The target was a secretion system C-terminal sorting domain-containing protein from the Bacteroidota/Chlorobiota group, possibly a single domain of it: MISSKHRNNQPEIPEKFSLKQNYPNPFNPITLIQFDIPKSGMVKLYIFDVTGRMIDVLVNEELSVGTYEYSFNAGELPSGVYFYKLESDGQKITKKMVLNK

The starting binder was a nanobody (VHH) of 118 residues: EVQLVESGGGLVQAGGSLRLSCAASGSIFNLDLRRWYRQAPGKQRELVASITTLGYTKYVDSVKGRFTISRDNAENTLYLQMNSLKPEDTAVYYCWDLDYGPNTRDYWGQGTQVTVSS

This is the structural model for those sequences.
Amino acid sequence: MISSKHRNNQPEIPEKFSLKQNYPNPFNPITLIQFDIPKSGMVKLYIFDVTGRMIDVLVNEELSVGTYEYSFNAGELPSGVYFYKLESDGQKITKKMVLNK
Amino acid sequence: EVQLVESGGGLVQAGGSLRLSCAASGSIFNLDLRRWYRQAPGKQRELVASITTLGYTKYVDSVKGRFTISRDNAENTLYLQMNSLKPEDTAVYYCWDLDYGPNTRDYWGQGTQVTVSS
């Protein structure tokens, strides 16, 4: 399953909850998803297909304040549009990404 | 509320095979993503394999080619076929499900012991 990496070269405490567009996009088969957590708590990062089916869970744990980067490996998934959704502290952001095999 | 019950563990000689099952019951909304984890004595719980509703799978490198995850969606049952077992596979194996819906929650089974002797 996909491992995570906390980026130590980001020196600031983020001011707001944010989710960046994945990079690369389109991707094949690995992409990076970066997000900011301004308040410690339970963080969830889910991957869905276009029909709303859950494809993967990248984060489902308590995280401290900081900026995070997770890799997503699509593996054998078919080319298409997928959504990634970040949830924390009652806030939600959804973005889409394109797998082009 | 979802209840997960594993079965099929036991003692087996190295090179042998076991098939684990995990039955899901209760008030289930959606089990799109299902996984097996394992925990060896003195180690952290680790992901072994995952499977989606459409049958897409992922495996940890140490079991790839030896283990096969599968699911029977009509019976809400998850399987792990374990072939070519090694002493290093000795662990308690847990099934894990994310019931995704209006009140999304993950669930763990009680675990089933797998012991692989030399």
């Amino acid at each position: 399953m996909i491992s995570s990496k906390h980026r130590n070269n980001q020196p600031e405490i983020p001011e707001k909850f944010s989710l960046k567009q994945n990079y690369p996009n389109p991707f094949n088969p690995i992409t990076l998803i970066q997000f900011d957590i301004p308040k410690s708590g339970m963080v969830k990062l889910y991957i869905f297909d276009v029909t709303g089916r859950m494809i993967d869970v990248l984060v489902n744990e308590e995280l401290s304040v900081g900026t995070y980067e997770y890799s997503f490996n699509a593996g054998e998934l078919p080319s298409g549009v997928y959504f990634y959704k970040l949830e924390s502290d009652g806030q939600k952001i959804t973005k889409k990404m394109v797998l082009n095999k | 509320e979802v209840q997960l019950v594993e079965s099929g563990g036991g003692l087996v000689q190295a090179g042998g095979s076991l098939r684990l099952s995990c039955a899901a019951s209760g008030s289930i909304f959606n089990l799109d993503l299902r996984r097996w984890y394992r925990q060896a004595p003195g180690k952290q719980r680790e992901l072994v394999a995952s499977i989606t509703t459409l049958g897409y799978t992922k495996y940890v490198d140490s079991v790839k080619g030896r283990f096969t995850i599968s699911r029977d969606n009509a019976e809400n049952t998850l399987y792990l076929q374990m072939n070519s077992l090694k002493p290093e596979d000795t662990a308690v194996y847990y099934c894990w499900d994310l019931d995704y819906g209006p009140n999304t929650r993950d669930y763990w089974g009680q675990g089933t012991q797998v012991t692989v002797s030399s």

Numbering runs sequentially along each chain and follows no antibody scheme. All structures and binding effects here are computed estimates, which experiments would have to confirm.

The site centred on the target's Gly52–Met54 loop and the strand that follows it. Target Met54, Ile55 and Val57 offered hydrophobic surface, as did nearby Tyr46 and Phe48, while Arg53 and Asp56 supplied charge. All three of the binder's complementarity-determining regions (CDRs) reached this patch, with binder Arg35 and Lys58 forming salt bridges to target Asp56. Each mutant was made from, and compared with, the best design so far, called the incumbent.

The first mutant, L54V, shortened a CDR2 leucine that rested against target Arg53. It underperformed the starting design in silico by a wide margin, and no reliable bound arrangement emerged. Valine offers less reach toward the arginine, but so small a change in packing hardly explained so large a loss.

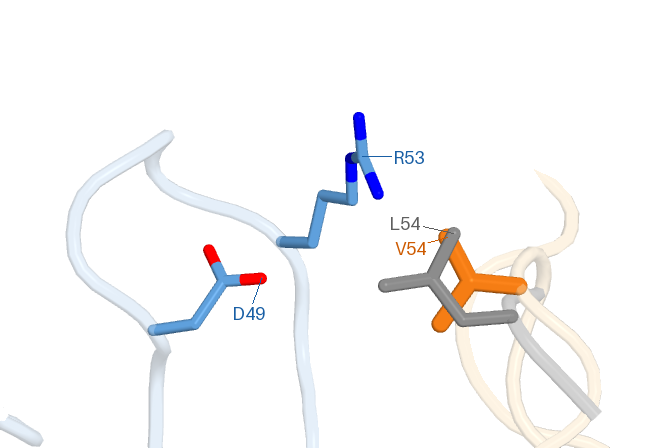
The L54V edit near target Asp49 and Arg53, with the old side chain in gray, the new one in orange and target residues in blue. These views use one predicted model apiece and draw its polar contacts as dashes; the text goes by what most predictions agree on, which may be fewer bonds.

Y100E replaced a CDR3 tyrosine that lay against target Tyr46, Phe48 and Met54. The mutant underperformed badly in silico and could not be placed with confidence. Glutamate probably suited this patch poorly, since it removed an aromatic face and brought a charge that is costly to bury.

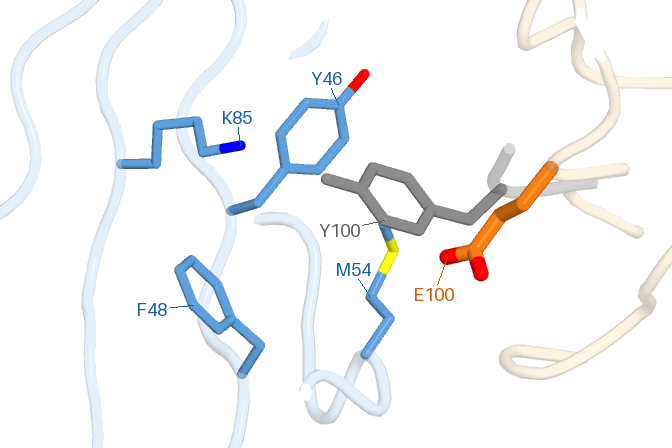
Y100E with target Tyr46, Phe48, Met54 and Lys85.

L54M+Y100V+D106T changed the binder's contacts with target Arg53 and the aromatic patch, along with an aspartate that grazed target Asn60. It fell far below the incumbent in silico, leaving the binding mode uncertain. Valine may have been too small to cover what the tyrosine had covered, though the edits could not be judged separately.

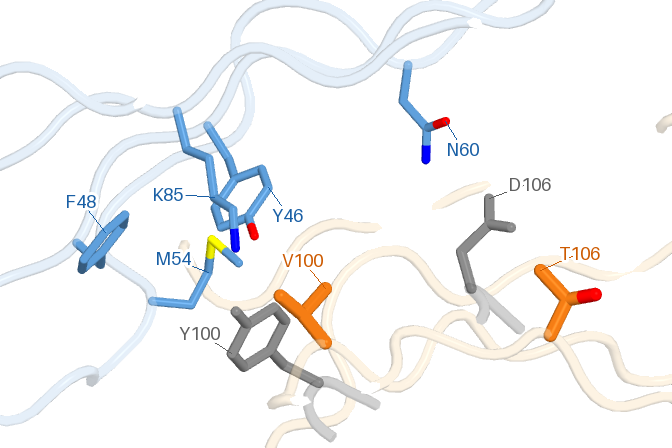
Y100V and D106T with target Tyr46, Phe48, Met54, Asn60 and Lys85.

In L33D+S50Y+T52K, binder Leu33 had packed on target Met54, Asp56 and Val57, and binder Thr52 on target Ile55; Ser50 had no steady partner. This combination underperformed severely in silico, with no dependable model of the complex. Plausible causes included repulsion between the new aspartate and target Asp56, and crowding by the larger CDR2 side chains.

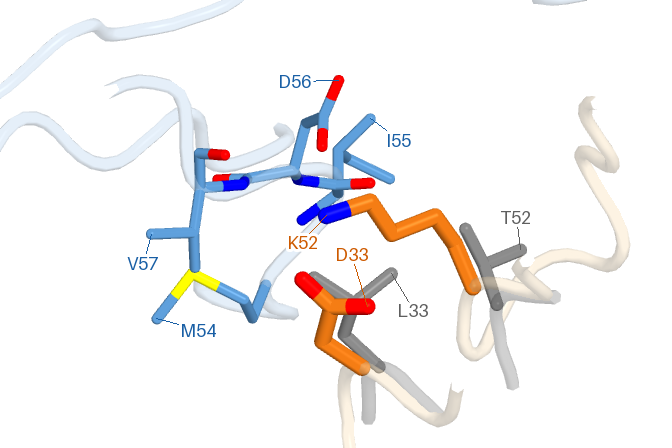
L33D and T52K, laid onto the earlier design's pose, with target Met54, Ile55, Asp56 and Val57.

K58H exchanged the lysine that paired with target Asp56, hydrogen-bonded to the backbone of target Asn73 and touched Ala74. In silico it underperformed heavily, and its position on the target was unresolved. Histidine is shorter and mostly uncharged at neutral pH, so it probably could not sustain the salt bridge.

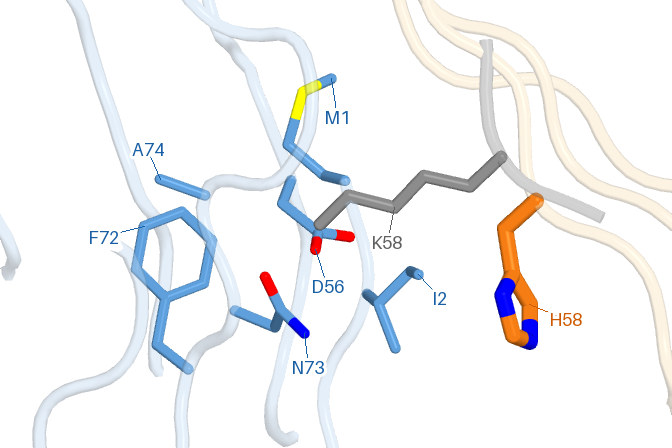
K58H with target Asp56, Phe72, Asn73 and Ala74 among the residues drawn.

D32Y+S50A+Y56H altered binder Asp32, which touched target Arg53 and Met54 and hydrogen-bonded to the latter's backbone. It also changed the unpartnered Ser50 and binder Tyr56, which lay on target Leu77 and Pro78. The mutant greatly underperformed in silico and gave no trustworthy pose. Extra bulk beside the target loop or a smaller ring at position 56 could each have contributed.

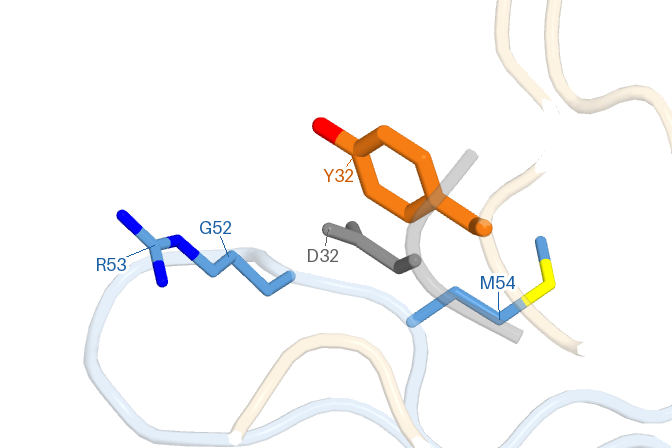
D32Y with target Gly52, Arg53 and Met54.

D32G+L33D changed the adjacent CDR1 residues that contacted the target between Arg53 and Val57. The result was another large underperformance in silico, without a credible complex. Glycine may have loosened the loop, while aspartate again put negative charge near target Asp56.

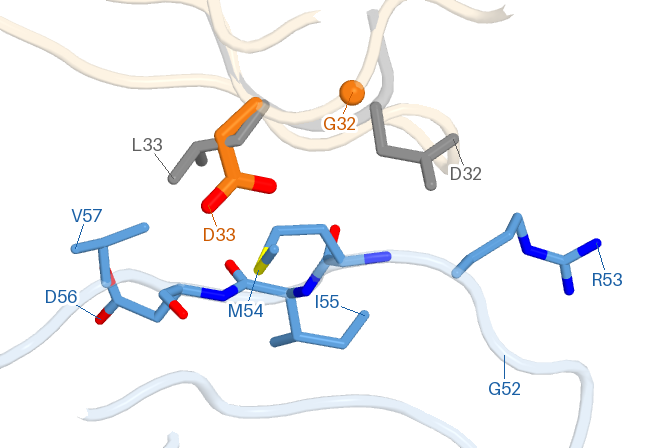
L33D and D32G, laid onto the earlier design's pose, with target Gly52 through Val57.

L33V+Y100Q shortened the leucine on target Met54, Asp56 and Val57 and replaced the tyrosine on the aromatic patch. It underperformed in silico, though less drastically than the preceding mutants. Binder Val33 packed on target Met54, Ile55 and Asp56. Binder Gln100 kept contact with target Met54 and hydrogen-bonded to the backbone at Gly52 and Met54, but left Tyr46 and Phe48. The new bonds may not have repaid the lost aromatic packing.

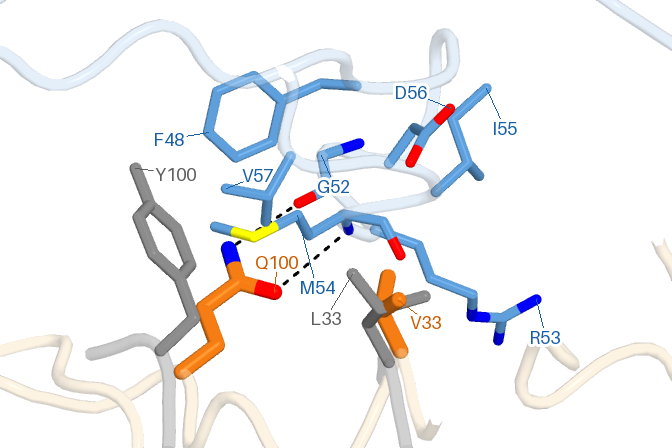
L33V and Y100Q with target Phe48 and Gly52 through Val57.

D32S+T53N+Y100F edited the aspartate beside the target loop, a threonine with no regular contact, and the tyrosine on target Tyr46, Phe48 and Met54. It underperformed sharply in silico, and no convincing pose was found. Keeping a ring at position 100 was not enough in this combination, but the loss could not be pinned on the missing hydroxyl.

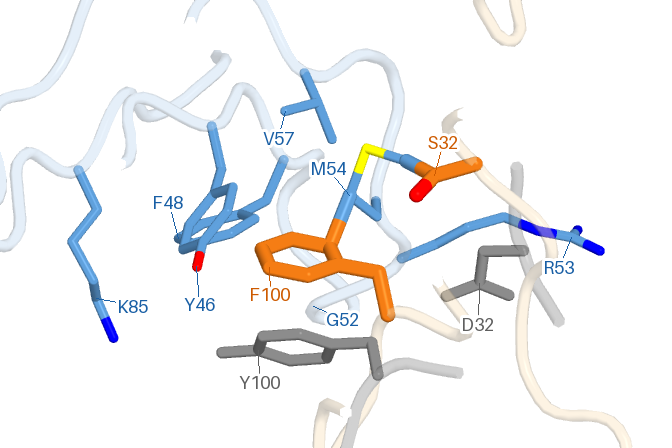
Y100F and D32S with target Tyr46, Phe48, Arg53, Met54 and Lys85 among the residues drawn.

R34M+L98F changed a CDR1 arginine with no steady contact and a CDR3 leucine that packed only on target Met54. This mutant outperformed the starting design in silico and became the incumbent. Binder Phe98 spread across target Tyr46, Met54, Val57 and Asn60. Binder Tyr100 gained a hydrogen bond to target Lys85, and binder Thr104 met target Tyr46. The larger ring probably filled the surface better, although Met34, still without a steady partner, might have helped indirectly.

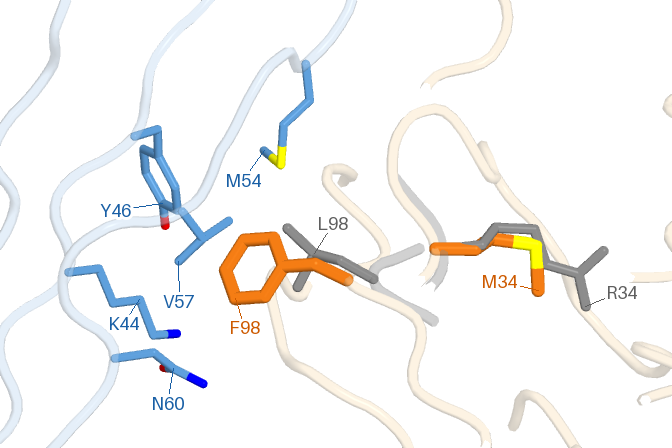
L98F and R34M with target Lys44, Tyr46, Met54, Val57 and Asn60.

T52S removed a methyl group from the threonine on target Ile55. Against the new incumbent, it underperformed by a long way in silico. Binder Ser52 only brushed target Met54 and Ile55, and binder Phe98 left target Asn60. Binder Asp32 also lost its packing on target Arg53 and its bond to the Met54 backbone, suggesting that the edit had weakened CDR1's hold on the target loop.

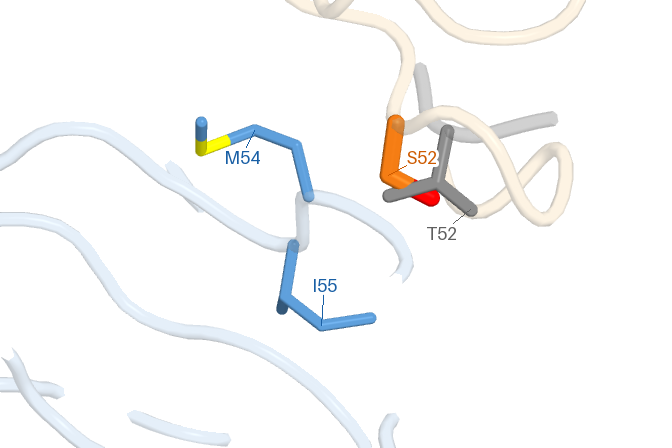
T52S with target Met54 and Ile55.

L33V+T52S paired that threonine edit with a shortening of Leu33, which now spanned target Met54 through Val57. It underperformed the incumbent in silico, but less than T52S alone had. Binder Val33 touched target Met54, Asp56 and Val57, and binder Ser52 packed on target Ile55. The same Asp32 contacts disappeared, and binder Tyr100 left target Phe48. Valine seemed to accommodate the serine better without restoring the hold on the loop.

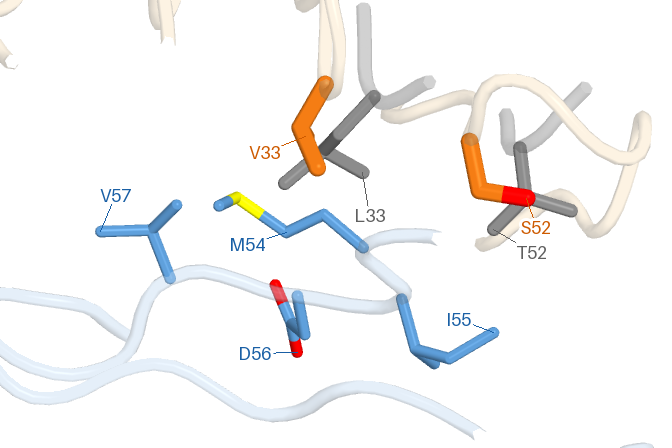
L33V and T52S with target Met54, Ile55, Asp56 and Val57.

L33E+K58N+R105D replaced that same leucine, the lysine bonded to target Asp56 and Asn73, and an arginine that skimmed target Lys44. In silico the mutant underperformed drastically, with no well-defined placement. Every edit made the binder more negative, and those at 33 and 58 probably made a poor match for target Asp56.

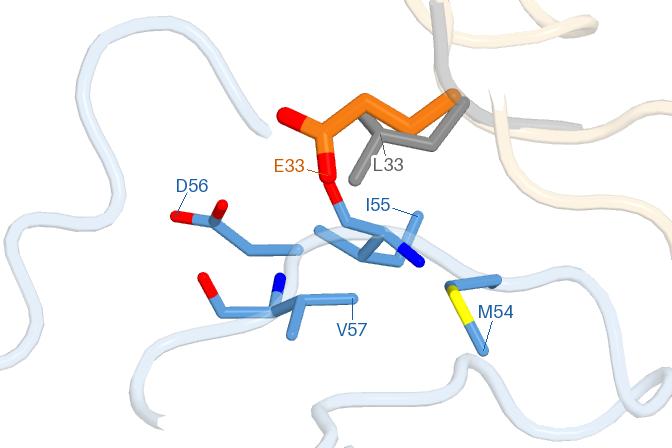
L33E, laid onto the earlier design's pose, with target Met54, Ile55, Asp56 and Val57.

D32Y+K58N+Y100W changed the binder residues that bonded to the target's Met54 backbone, Asp56 and Lys85, respectively. It too underperformed greatly in silico and lacked a reliable pose. Asparagine could not form the salt bridge, and the larger rings may have fitted poorly, but their separate effects were unknown.

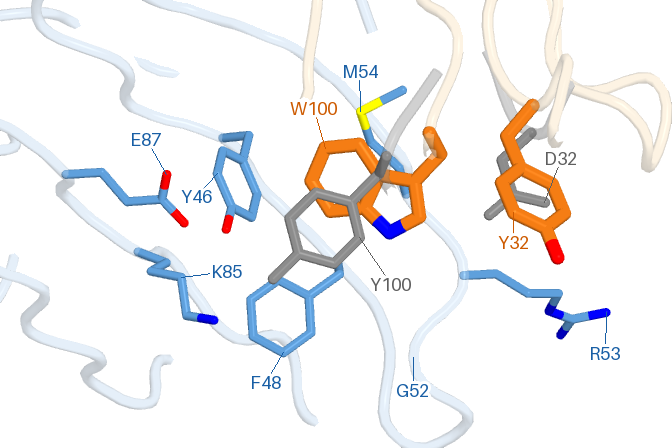
Y100W and D32Y with target Tyr46, Phe48, Arg53, Met54 and Lys85 among the residues drawn.

L31N+T52S combined an edit to a CDR1 leucine that had no stable contact with the trimming of the threonine on target Ile55. The pair outperformed the incumbent in silico and was carried forward. Binder Asn31 hydrogen-bonded to the target backbone at Gly52 and Met54 and packed on Arg53, while binder Asp32 gave up its hold there. Binder Ser52 made only glancing contacts, and binder Tyr56 reached target Ile55. Because T52S alone had lost ground on the same background, the gain pointed to Asn31, whose amide apparently took over the anchoring of the loop.

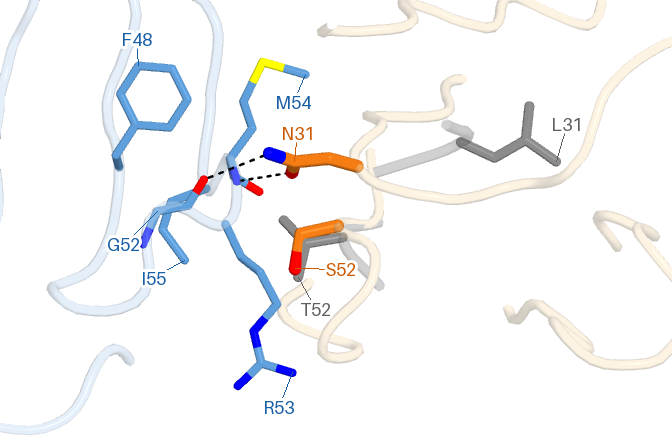
L31N and T52S, with the old binder laid onto the new pose, beside target Phe48 and Gly52 through Ile55.

F29S+L33V+L54V changed a phenylalanine with no steady contact, the leucine now on target Asp56 and Val57, and the leucine on target Arg53. It outperformed the incumbent in silico and replaced it. Binder Val33 packed on target Met54 and Asp56, Val54 stayed on target Arg53, and Ser29 remained unpartnered. Binder Thr53 gained a hydrogen bond to target Arg53. Binder Tyr56 left target Pro78, met Asp56 and bonded to the Asn73 backbone. Smaller side chains may have let CDR2 settle differently. No single edit could be credited, but Val54, so costly in the starting design, was tolerated here.

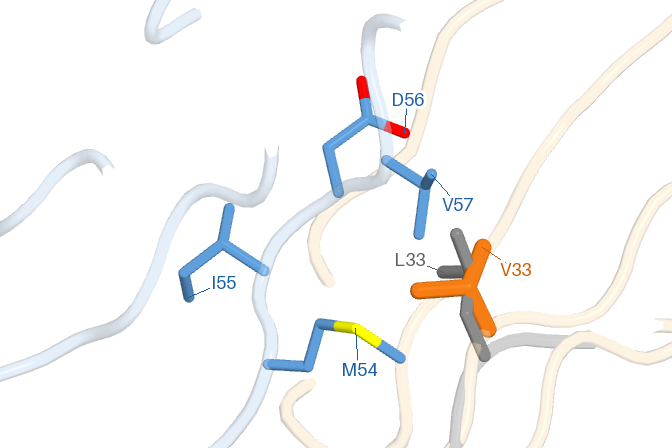
L33V with target Met54, Ile55, Asp56 and Val57.

D32S replaced an aspartate that by now only grazed target Met54. The mutant outperformed the incumbent in silico, so Ser32 was retained. The serine touched target Met54 just as lightly, and binder Trp96 regained contact with target Val57. Binder Thr104 lost its contacts with target Lys44 and Tyr46, and binder Asp106 its bond to target Asn60. These shifts did not clearly explain the gain; shedding a charge with no partner may have helped.

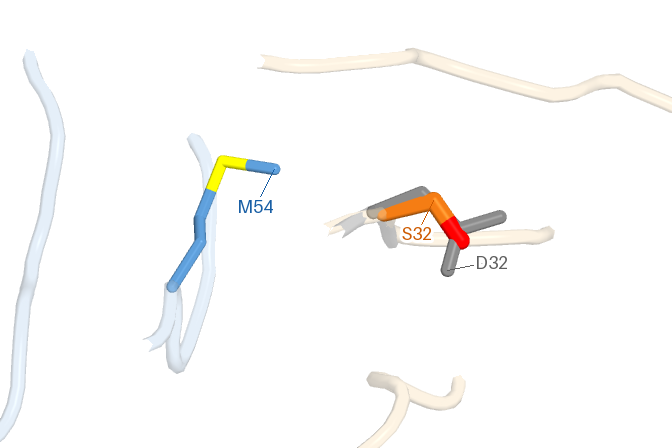
D32S with target Met54.

N31L+V33L restored the original leucines in place of the asparagine bonded to the target loop and the valine on target Met54 and Asp56. A large underperformance followed in silico. Leu31 found no steady contact, and Leu33 lay on target Asp56 and Val57. Binder Ser52 left target Ile55, and binder Tyr56 left target Asp56 and Phe72. New hydrogen bonds from binder Lys58 to the target's Asn73 backbone and from binder Asp106 to target Asn60 did not compensate. Losing the amide anchor was a likely cause, perhaps compounded by the bulkier residue at 33.

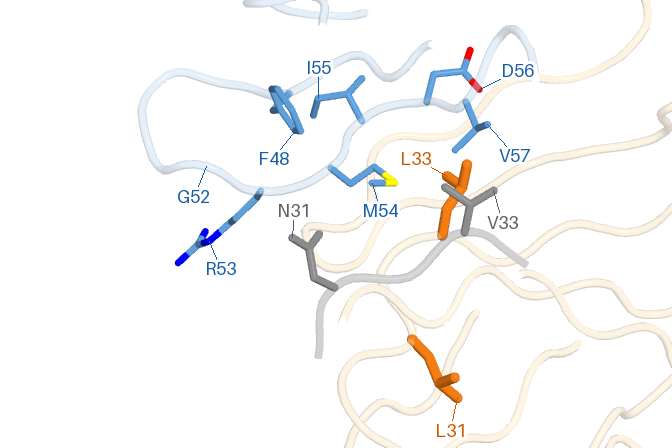
V33L and N31L with target Phe48 and Gly52 through Val57.

N31S+S50T shortened the same asparagine and enlarged a serine that lightly touched target Asp56. It underperformed the incumbent in silico. Binder Thr50 kept that faint contact, but Ser31 had no steady partner. Serine was probably too short to reach the backbone groups that asparagine had engaged.

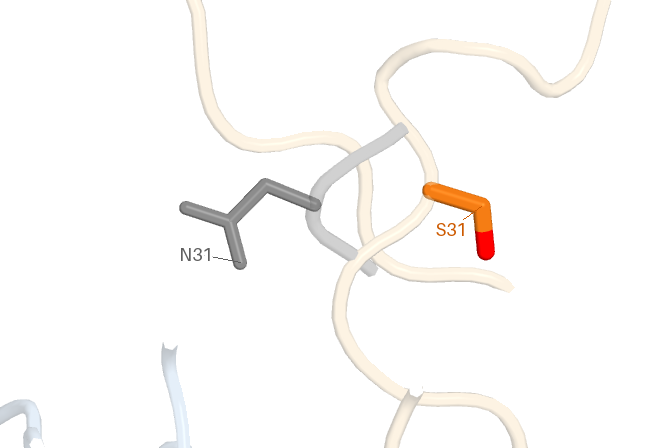
N31S, with the old binder laid onto the new pose and no target residue close enough to be drawn.

The best design overall was therefore the one that emerged from D32S, carrying F29S+L31N+D32S+L33V+R34M+T52S+L54V+L98F. It far outperformed the start in silico, and its interface was predicted with confidence.

Its sequence was: EVQLVESGGGLVQAGGSLRLSCAASGSISNNSVMRWYRQAPGKQRELVASISTVGYTKYVDSVKGRFTISRDNAENTLYLQMNSLKPEDTAVYYCWDFDYGPNTRDYWGQGTQVTVSS

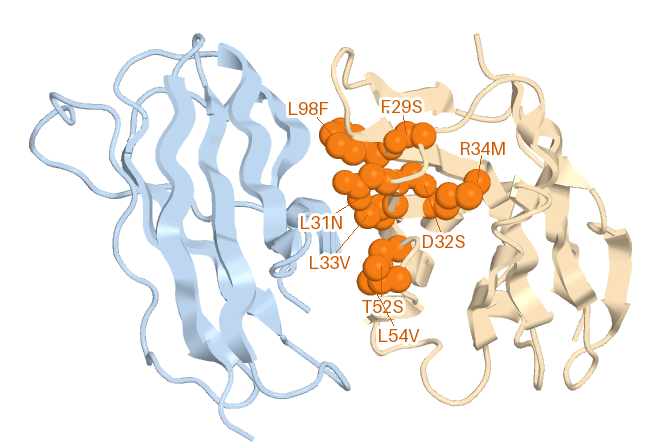
The final complex, with the target in pale blue, the binder in pale orange and side chains that differ from the start as orange spheres.

For this target, the predictions favored a binder that held the exposed backbone at Gly52 and Met54 with an amide, supplied by binder Asn31, followed by a small neutral residue at 32 and a compact hydrophobic one at 33. They favored positive charge facing target Asp56, from binder Arg35, which was never varied, and Lys58. Aromatic side chains carried much of the remaining interface. Binder Phe98 and Tyr100 covered the surface around target Tyr46, Phe48 and Met54, with the tyrosine also bonding to target Lys85. Binder Trp96 lay on target Val57, and binder Tyr56 reached across target Ile55, Phe72, Ala74 and Leu77.

The predictions disfavored mutants that put an acid at binder position 33 or tyrosine at 32, or that replaced Lys58, Tyr100 or the acquired Asn31, though most of that evidence came from combined edits. Small side chains at binder positions 52 and 54 depended on their setting: each was costly when introduced alone, and they appeared in favored designs only once Asn31 held the target loop.